# A nanobody against an archaeal UBC core domain-containing protein

The starting design is a nanobody (VHH) that lies across two helical stretches of its target, a UBC core domain-containing protein from Archaea.

Target sequence: MSEKEIKRWQRSVTDEIIQEFSEKWIQVHPKHYAWKDRVKLEIEKILKYVNYLKQIQTRPWFRLFPEKNSRYNYLVWSGNLIVPERPEIDFEIKVLLTSEYPKVCPRCFAEESIVDYCGKIFLKNIWKQDGKKYVMICHEHMSNTRAWNERLSIAHFFIRQVWVWWAAQQNIIIQEFDKKQ

Starting nanobody: QVQLVESGGGSVQAGGSLRLSCAASGSPSDDFFFGWFRQAPGKEREGVAALTRSTRITYYANSVKGRFTVSLDNAKNTVYLQMNSLKPEDTALYYCAAFDLSDGTSSSADVFEYWGQGTQVTVSA

Here is the predicted structure of the unmutated complex.
Amino acid sequence: MSEKEIKRWQRSVTDEIIQEFSEKWIQVHPKHYAWKDRVKLEIEKILKYVNYLKQIQTRPWFRLFPEKNSRYNYLVWSGNLIVPERPEIDFEIKVLLTSEYPKVCPRCFAEESIVDYCGKIFLKNIWKQDGKKYVMICHEHMSNTRAWNERLSIAHFFIRQVWVWWAAQQNIIIQEFDKKQ
Amino acid sequence: QVQLVESGGGSVQAGGSLRLSCAASGSPSDDFFFGWFRQAPGKEREGVAALTRSTRITYYANSVKGRFTVSLDNAKNTVYLQMNSLKPEDTALYYCAAFDLSDGTSSSADVFEYWGQGTQVTVSA
């Protein structure tokens, strides 16, 4: 994703877009009234953080949005992890919310190709969607489930947990990306 | 309820240093985000530096990168802005601002909920 596309996305985020996105892209869960309100909350917290980054004139390190067509009993969110100083370096991600969310922490998966750029991969869980493979990137074994409580959001999950893993990878990812040039 | 009080402003010659403090009253949660802003006369307020409490992630405007450092003392609930190699164009009223990601449902583009009164920094040639 280009720097121009990231800046355009940042500038396009408004209260009207939050409302439209909540209404248009909310996925129905078995307890749909609770999940509809919860999905709206999740979008609002993510956009609040993105607006914070916009106010301090800094580049986001992730994009995230709910998928239109959830399959099975999961809610799936799609996006990217982005190297802020090198926005041409990004990796597709999926975030899975089980039917027990928010009692159970989200799980984050990155496109399989990320393993070629990371120095360490702690989890080997593979998830497939539409013929594409994803590898779990969350450092769950390091205390993910102990730190989680049901009052937290996907935004908190990213800031508190995904960032820790992502920040640790950036130097190695940049080095491996530059080798392939 | 959180209140922010800045201190440490003053006058200094170009090339000098100042350290601003922003004390947060109350018990801010781990989900607090802090920002330093400045506004020069006749100009729009601009972000200078920011810090996320829980992860200590820092951000800097390009105009101050390498010269300014933001830090946090958790024990004192105080955010600092260390300003080195000051230039006359750094002259402005400096504000500390904050918000709690877990609080509020604001859909506004301006997410900062708490603002200090500001502290003046003047850099003479």
């Amino acid at each position: 994703m280009s720097e121009k596309e990231i800046k355009r996305w940042q500038r396009s985020v408004t209260d009207e877009i939050i409302q439209e996105f909540s209404e248009k892209w909310i996925q129905v869960h078995p307890k749909h009234y609770a999940w509809k309100d919860r999905v709206k909350l999740e979008i609002e917290k993510i956009l609040k953080y993105v607006n914070y980054l916009k106010q301090i004139q800094t580049r986001p390190w992730f994009r995230l949005f709910p998928e239109k067509n959830s399959r099975y009993n999961y809610l799936v969110w799609s996006g990217n992890l982005i190297v802020p100083e090198r926005p041409e370096i990004d990796f597709e991600i999926k975030v899975l919310l089980t039917s027990e969310y928010p009692k159970v922490c989200p799980r984050c998966f990155a496109e399989e190709s990320i393993v070629d750029y990371c120095g360490k991969i702690f989890l080997k869980n593979i998830w497939k969607q539409d013929g594409k493979k994803y590898v779990m990137i969350c450092h769950e074994h390091m205390s993910n489930t102990r730190a989680w409580n049901e009052r937290l959001s996907i935004a908190h999950f990213f800031i508190r947990q995904v960032w820790v893993w992502w920040a640790a990878q950036q130097n190695i990812i940049i080095q491996e990306f530059d080798k392939k040039q | 309820q959180v209140q922010l009080v800045e201190s440490g402003g003053g006058s200094v010659q170009a090339g000098g240093s100042l350290r601003l403090s922003c004390a947060a009253s109350g018990s801010p949660s781990d989900d607090f985000f802090f920002g330093w802003f400045r506004q020069a006369p006749g100009k729009e307020r601009e972000g200078v530096a920011a810090l996320t409490r829980s992860t200590r992630i820092t951000y800097y405007a390009n105009s101050v990168k390498g010269r300014f450092t933001v830090s946090l003392d958790n024990a004192k609930n105080t955010v600092y802005l260390q300003m080195n190699s000051l230039k006359p164009e750094d002259t402005a009223l400096y504000y500390c601002a904050a918000f709690d990601l877990s609080d509020g449902t604001s859909s506004s583009a301006d997410v900062f909920e708490y603002w200090g009164q500001g502290t003046q920094v003047t850099v003479s040639a």

Residues are numbered sequentially along each chain, not by an antibody scheme. All structures and binding effects here come from computation rather than laboratory measurement.

The binder's Phe33 (CDR1), Ala50 and Tyr59 (CDR2), and Phe99, Val111 and Phe112 (CDR3) surround target Tyr52. CDR3 also runs along target Lys45 and Lys48. On the other helical stretch, binder Asp31 forms a salt bridge with Arg160, Ser102 hydrogen-bonds to His156, and Ile57 rests on Trp163. Each step swaps residues in the parent, the best design so far, and is compared with it.

## CDR3 along the target's Lys45 to Gln55 helix

Step 1, V111T+F112P, is predicted to bind worse. Binder Val111 lies against target Lys48, Asn51 and Tyr52, with a backbone hydrogen bond to Gln55, whereas threonine only grazes Gln55. Proline at 112 keeps Gln55 but loses Tyr52. Removing nonpolar cover from the tyrosine plausibly outweighs the contacts gained elsewhere. The parent stays.

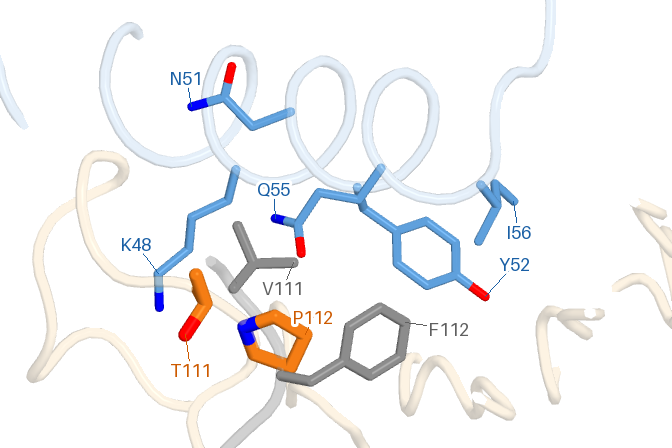
V111T+F112P near target Asn51, Tyr52 and Gln55, with old side chains gray, new ones orange and target residues blue. Throughout, dashed lines are the polar contacts of just the one model drawn; the text goes by what most predictions agree on, which may be fewer bonds.

Step 2, S107P, is predicted to be harmless but no help. Binder Ser107 has no steady contact, while proline settles against target Glu44 and Leu47. Binder Tyr59 loses its packing on Tyr52, which may offset that gain. The swap is not kept.

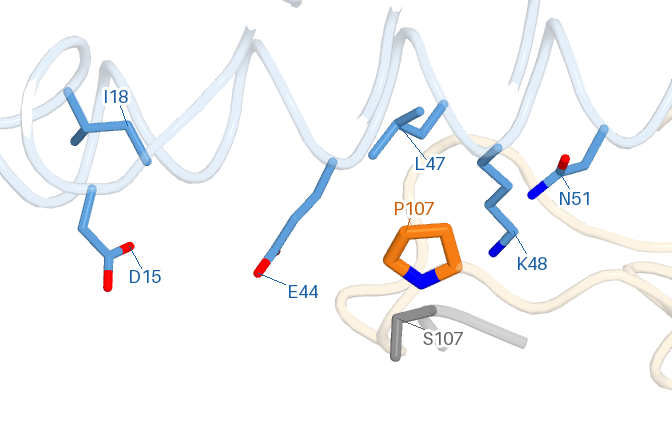
S107P near target Glu44, Leu47 and Lys48.

Step 3, G104E, is predicted to bind better. Glycine only brushes target Lys45, and glutamate does little more, skimming Leu41 and Lys45. An acid may suit this lysine-rich surface, but no new salt bridge appears. The benefit could be indirect: binder Ser108 now hydrogen-bonds to Glu44 and packs against Leu47 and Lys48, although other CDR3 contacts lapse. This becomes the parent.

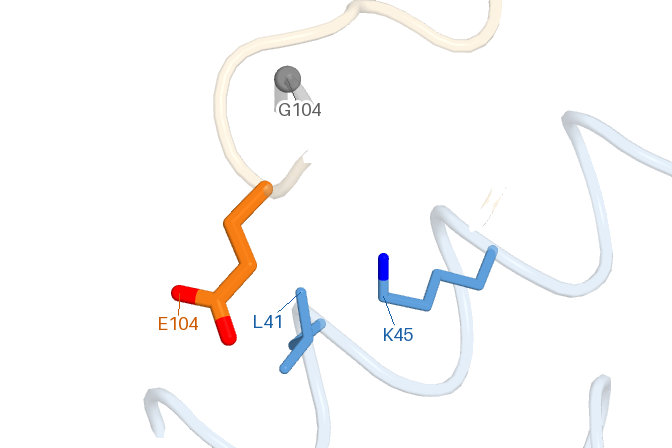
G104E near target Leu41 and Lys45, with the old binder laid onto the new pose.

## The aromatic center around target Tyr49 and Tyr52

Step 4, A50T+F99Y+S102T+S108N, scores far below the parent and is dropped. No reliable bound arrangement emerges, so only the old contacts offer clues. Binder Ala50 and Phe99 both touch target Tyr52, where extra bulk and hydroxyl groups may fit poorly. Ser102 bonds to His156 and Ser108 to Glu44, so any of these swaps could matter.

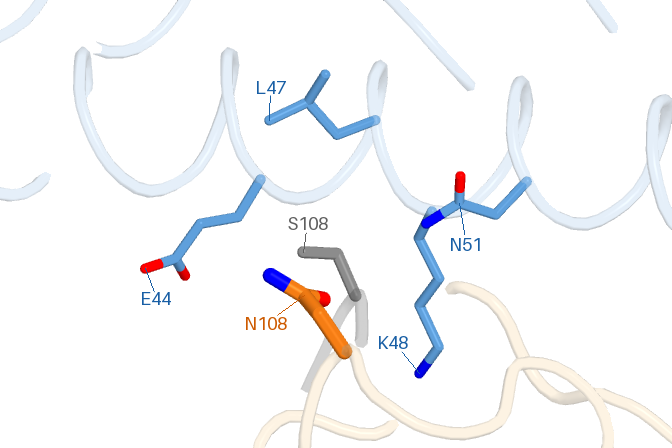
S108N near target Glu44, Leu47, Lys48 and Asn51.

Step 5, D30S+F33D+F34G+L101Y, is computed to be strongly unfavorable, leaving the parent in place. The model cannot dock it convincingly. Binder Asp30 and Phe34 make only light contact, but Phe33 lies against target Tyr49, Tyr52 and Ile159, a poor place to bury a charge. Tyrosine might also crowd the space Leu101 fills among Lys45, Ala155 and His156.

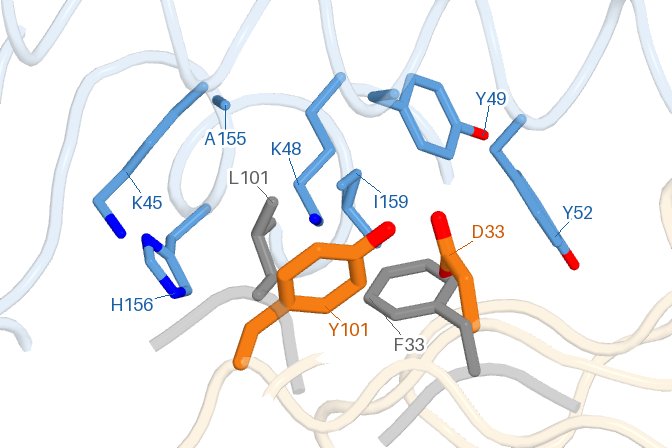
L101Y and F33D, laid onto the parent's pose, near target Tyr49, Tyr52, His156 and Ile159.

Step 6, F33L+I57R+L101S+E104L, is predicted to bind much worse and is discarded. Again the placement is uncertain. The binder gives up the ring at 33, most of Leu101's nonpolar surface and the acid at 104. It also puts a positive charge where Ile57 meets target Trp163, near the like-charged Arg160. These possible costs cannot be separated.

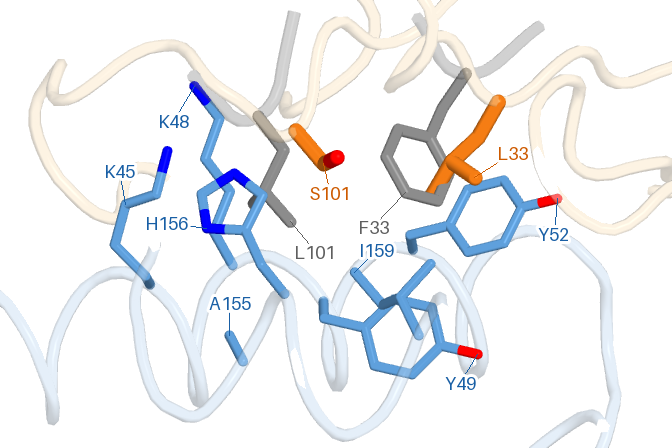
L101S and F33L near target Lys45, Tyr49, Tyr52 and His156.

With step 7, F33I+F112A, the design falls far below the parent, which is retained. No dependable complex is found. Both of the binder's replaced rings contact target Tyr52, with Phe33 also reaching Tyr49 and Ile159, and Phe112 reaching Gln55. The new residues are still nonpolar, which suggests that size and flat aromatic shape matter at one or both positions.

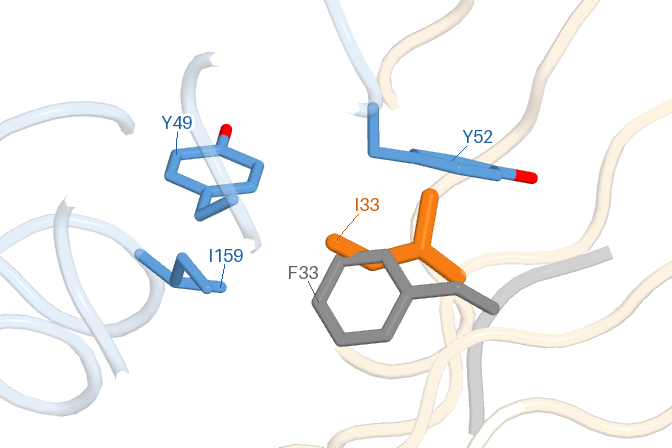
F33I near target Tyr49, Tyr52 and Ile159.

## CDR2 at target Trp163, and the CDR3 flank

Step 8, I57A+A109V, is predicted to be helpful. Binder Ala57 touches target Trp163 just as isoleucine does, and Val109 stays as marginal to Gln55 as alanine. Elsewhere, the binder's Phe34 backbone gains a hydrogen bond to Tyr52 and framework Phe37 meets Ile56, while Tyr59 loses its packing on both. A smaller residue at 57 may let the nanobody reseat, though neither swap is tested alone. Both are carried forward.

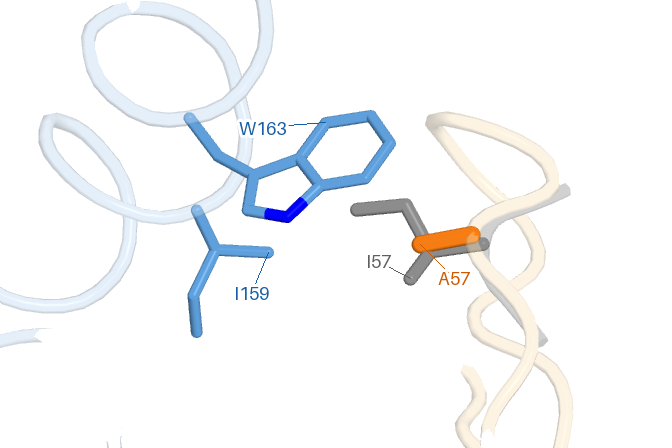
I57A near target Ile159 and Trp163.

Step 9, A57F+L101I+S106H+V109F, scores far below the new parent and is set aside. Binder Phe57 still contacts target Trp163 and Phe109 reaches Leu47, but Ile101 and His106 both lose the packing on Lys48. The recently gained contacts of binder Phe34 and Phe37 disappear too. Added bulk may be undoing the earlier reseating.

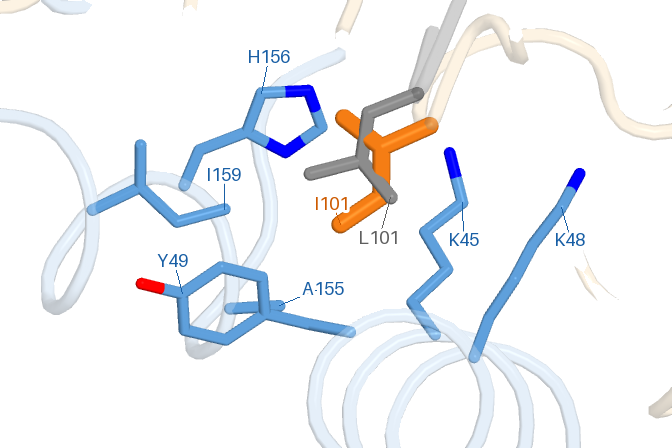
L101I near target Lys45, Lys48 and His156.

## The CDR3 stretch facing target Glu44 and Leu47

Step 10, T105V, scores level with the parent and is not adopted. Binder Thr105 has no lasting contact, whereas valine packs against target Glu44, Lys45 and Lys48, whose carbon stems can accommodate a nonpolar group. Binder Val109 also gains a backbone hydrogen bond to Gln55. The contacts do not explain why this brings no improvement.

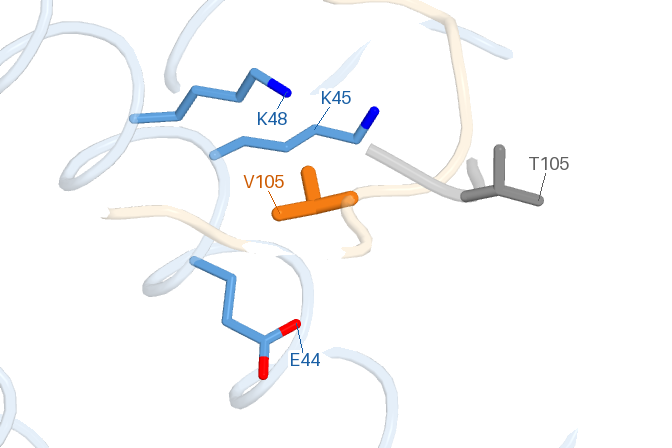
T105V near target Glu44, Lys45 and Lys48, with the old binder laid onto the new pose.

Step 11, D31F+S107G+S108G+D110T, is predicted to be very harmful, so the parent stands. It yields no trustworthy binding arrangement. Phenylalanine cannot replace binder Asp31's salt bridge to target Arg160. Adjacent glycines may also loosen the loop where the backbones of Ser107 and Ser108 bond to Lys48 and Asn51. Asp110 has only a glancing contact to lose.

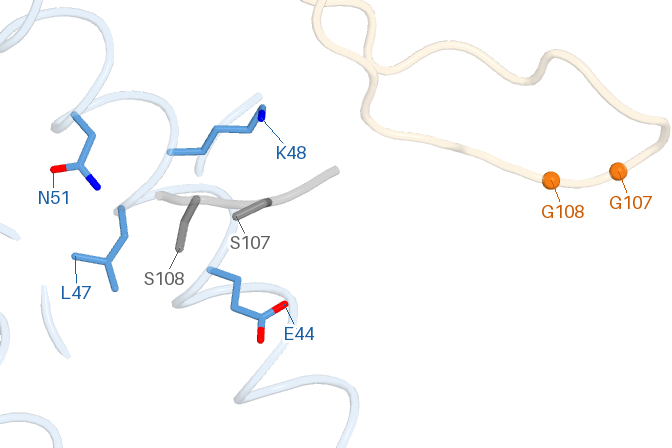
S108G and S107G, laid onto the parent's pose, near target Glu44, Leu47, Lys48 and Asn51.

Step 12, F34Y+S108V, is predicted to bind about as well as the parent, which stays. Binder Tyr34 keeps the hydrogen bond to target Tyr52, as expected for a backbone contact. Val108 keeps Leu47 and Asn51 while exchanging Lys48 for Glu44. Nearby, a backbone bond to Gln55 appears and those to Lys48 go, suggesting a roughly even trade.

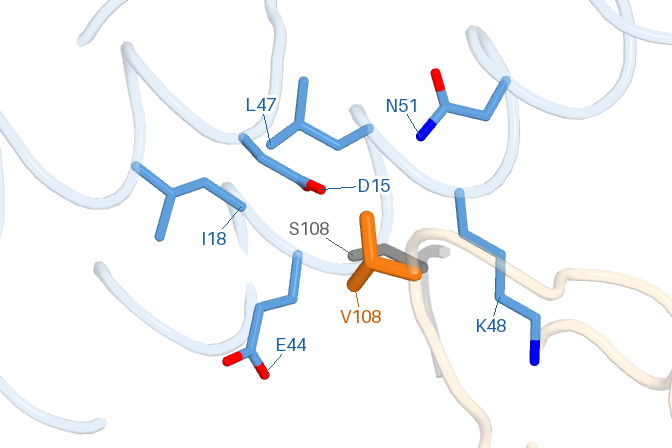
S108V near target Glu44, Leu47, Lys48 and Asn51.

## The basic surface from target Arg160 to Lys48

Step 13, D30R+T55V+L101F+E113D, is computed to be unfavorable and is not kept. Packing actually spreads: binder Phe101 adds target Tyr49, Ala155 and Ile159, and Val55 adds Val164. Asp113, like the glutamate it replaces, only skims Lys48. However, Arg30 gives up Asp30's salt bridge to target Arg146 and brings a positive charge close to Arg160. That electrostatic cost may outweigh the packing.

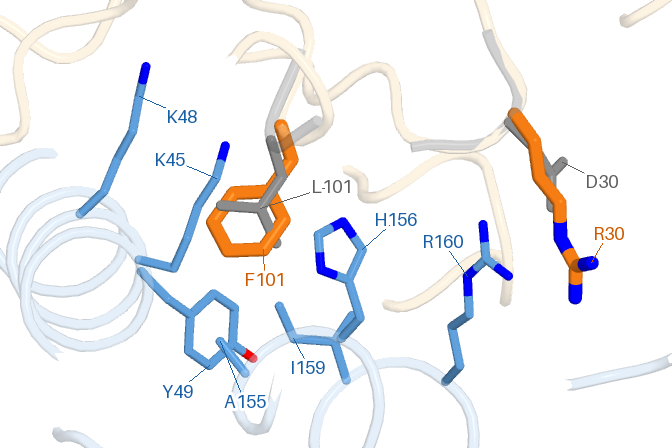
L101F and D30R near target Tyr49, His156, Ile159 and Arg160.

For step 14, S54R+L101T+V111R+E113Q, the prediction is much worse binding, and the parent is unchanged. The model finds no convincing fit. Binder Ser54 sits near target Arg160 and Val111 near Lys48, so arginines at those positions could be repelled. Threonine also shrinks the Leu101 side chain, and glutamine removes an acid near Lys48.

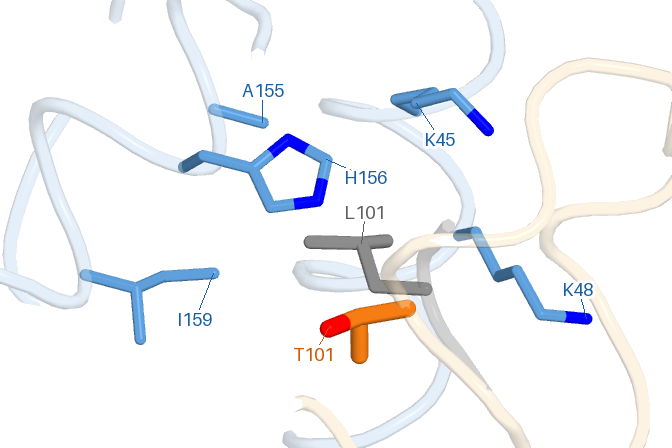
L101T, laid onto the parent's pose, near target Lys45, Lys48 and His156.

Step 15, T105V+S106K+S108V+D110N, scores above the parent and replaces it. Binder Val105 packs on target Glu44, Lys45 and Lys48, and Val108 on Glu44 and Leu47. Lys106 and Asn110 make no steady contact, giving up their predecessors' contacts with Lys48, while Val109's backbone bonds to Gln55. Each valine has appeared without benefit before, so the gain may come from pairing them or from the other swaps.

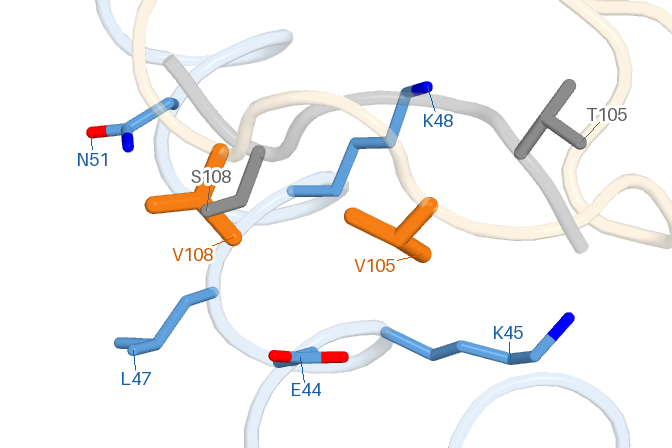
S108V and T105V near target Glu44, Lys45, Leu47 and Lys48.

## The whole interface

The best design overall comes from step 15 and carries I57A+G104E+T105V+S106K+S108V+A109V+D110N. It is predicted to bind far better than the start, with a confidently modelled interface.

Final nanobody: QVQLVESGGGSVQAGGSLRLSCAASGSPSDDFFFGWFRQAPGKEREGVAALTRSTRATYYANSVKGRFTVSLDNAKNTVYLQMNSLKPEDTALYYCAAFDLSDEVKSVVNVFEYWGQGTQVTVSA

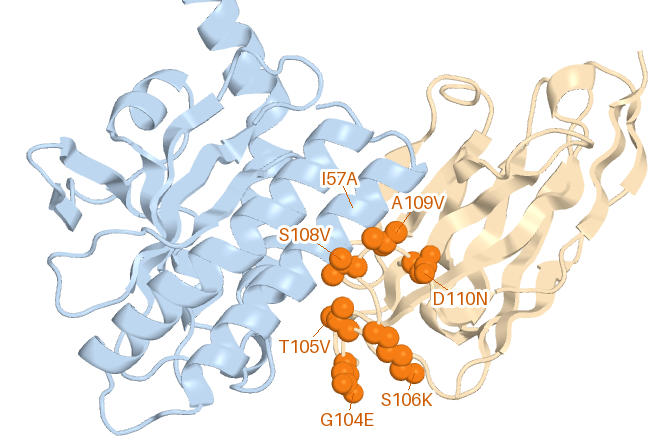
The final complex, with the target pale blue, the binder pale orange and side chains that differ from the start as orange spheres.

The predictions favor a binder that surrounds target Tyr52 with aromatic and nonpolar side chains: Phe33, Phe99 and Phe112, together with Ala50 and Val111. Binder Tyr59 adds a hydrogen bond to Tyr49, and Leu101 spans Lys45 and His156. Every variant that replaces Phe33 or Leu101 scores lower, although always with other swaps present.

Around this center, the predictions favor a small residue at binder position 57 against Trp163, a polar Ser102 for His156, and valines at 105 and 108 toward Glu44 and Leu47, as part of the final combination. Acids suit the basic borders, with binder Asp31 at Arg160, Glu113 at Lys48 and Glu104 near Lys45.

The changes to avoid, on these predictions, are positive charges facing Arg160 or Lys48, loss of the rings around Tyr52, and probably bulk at 57 or paired glycines at 107 and 108. Extra packing alone does not reliably improve predicted binding.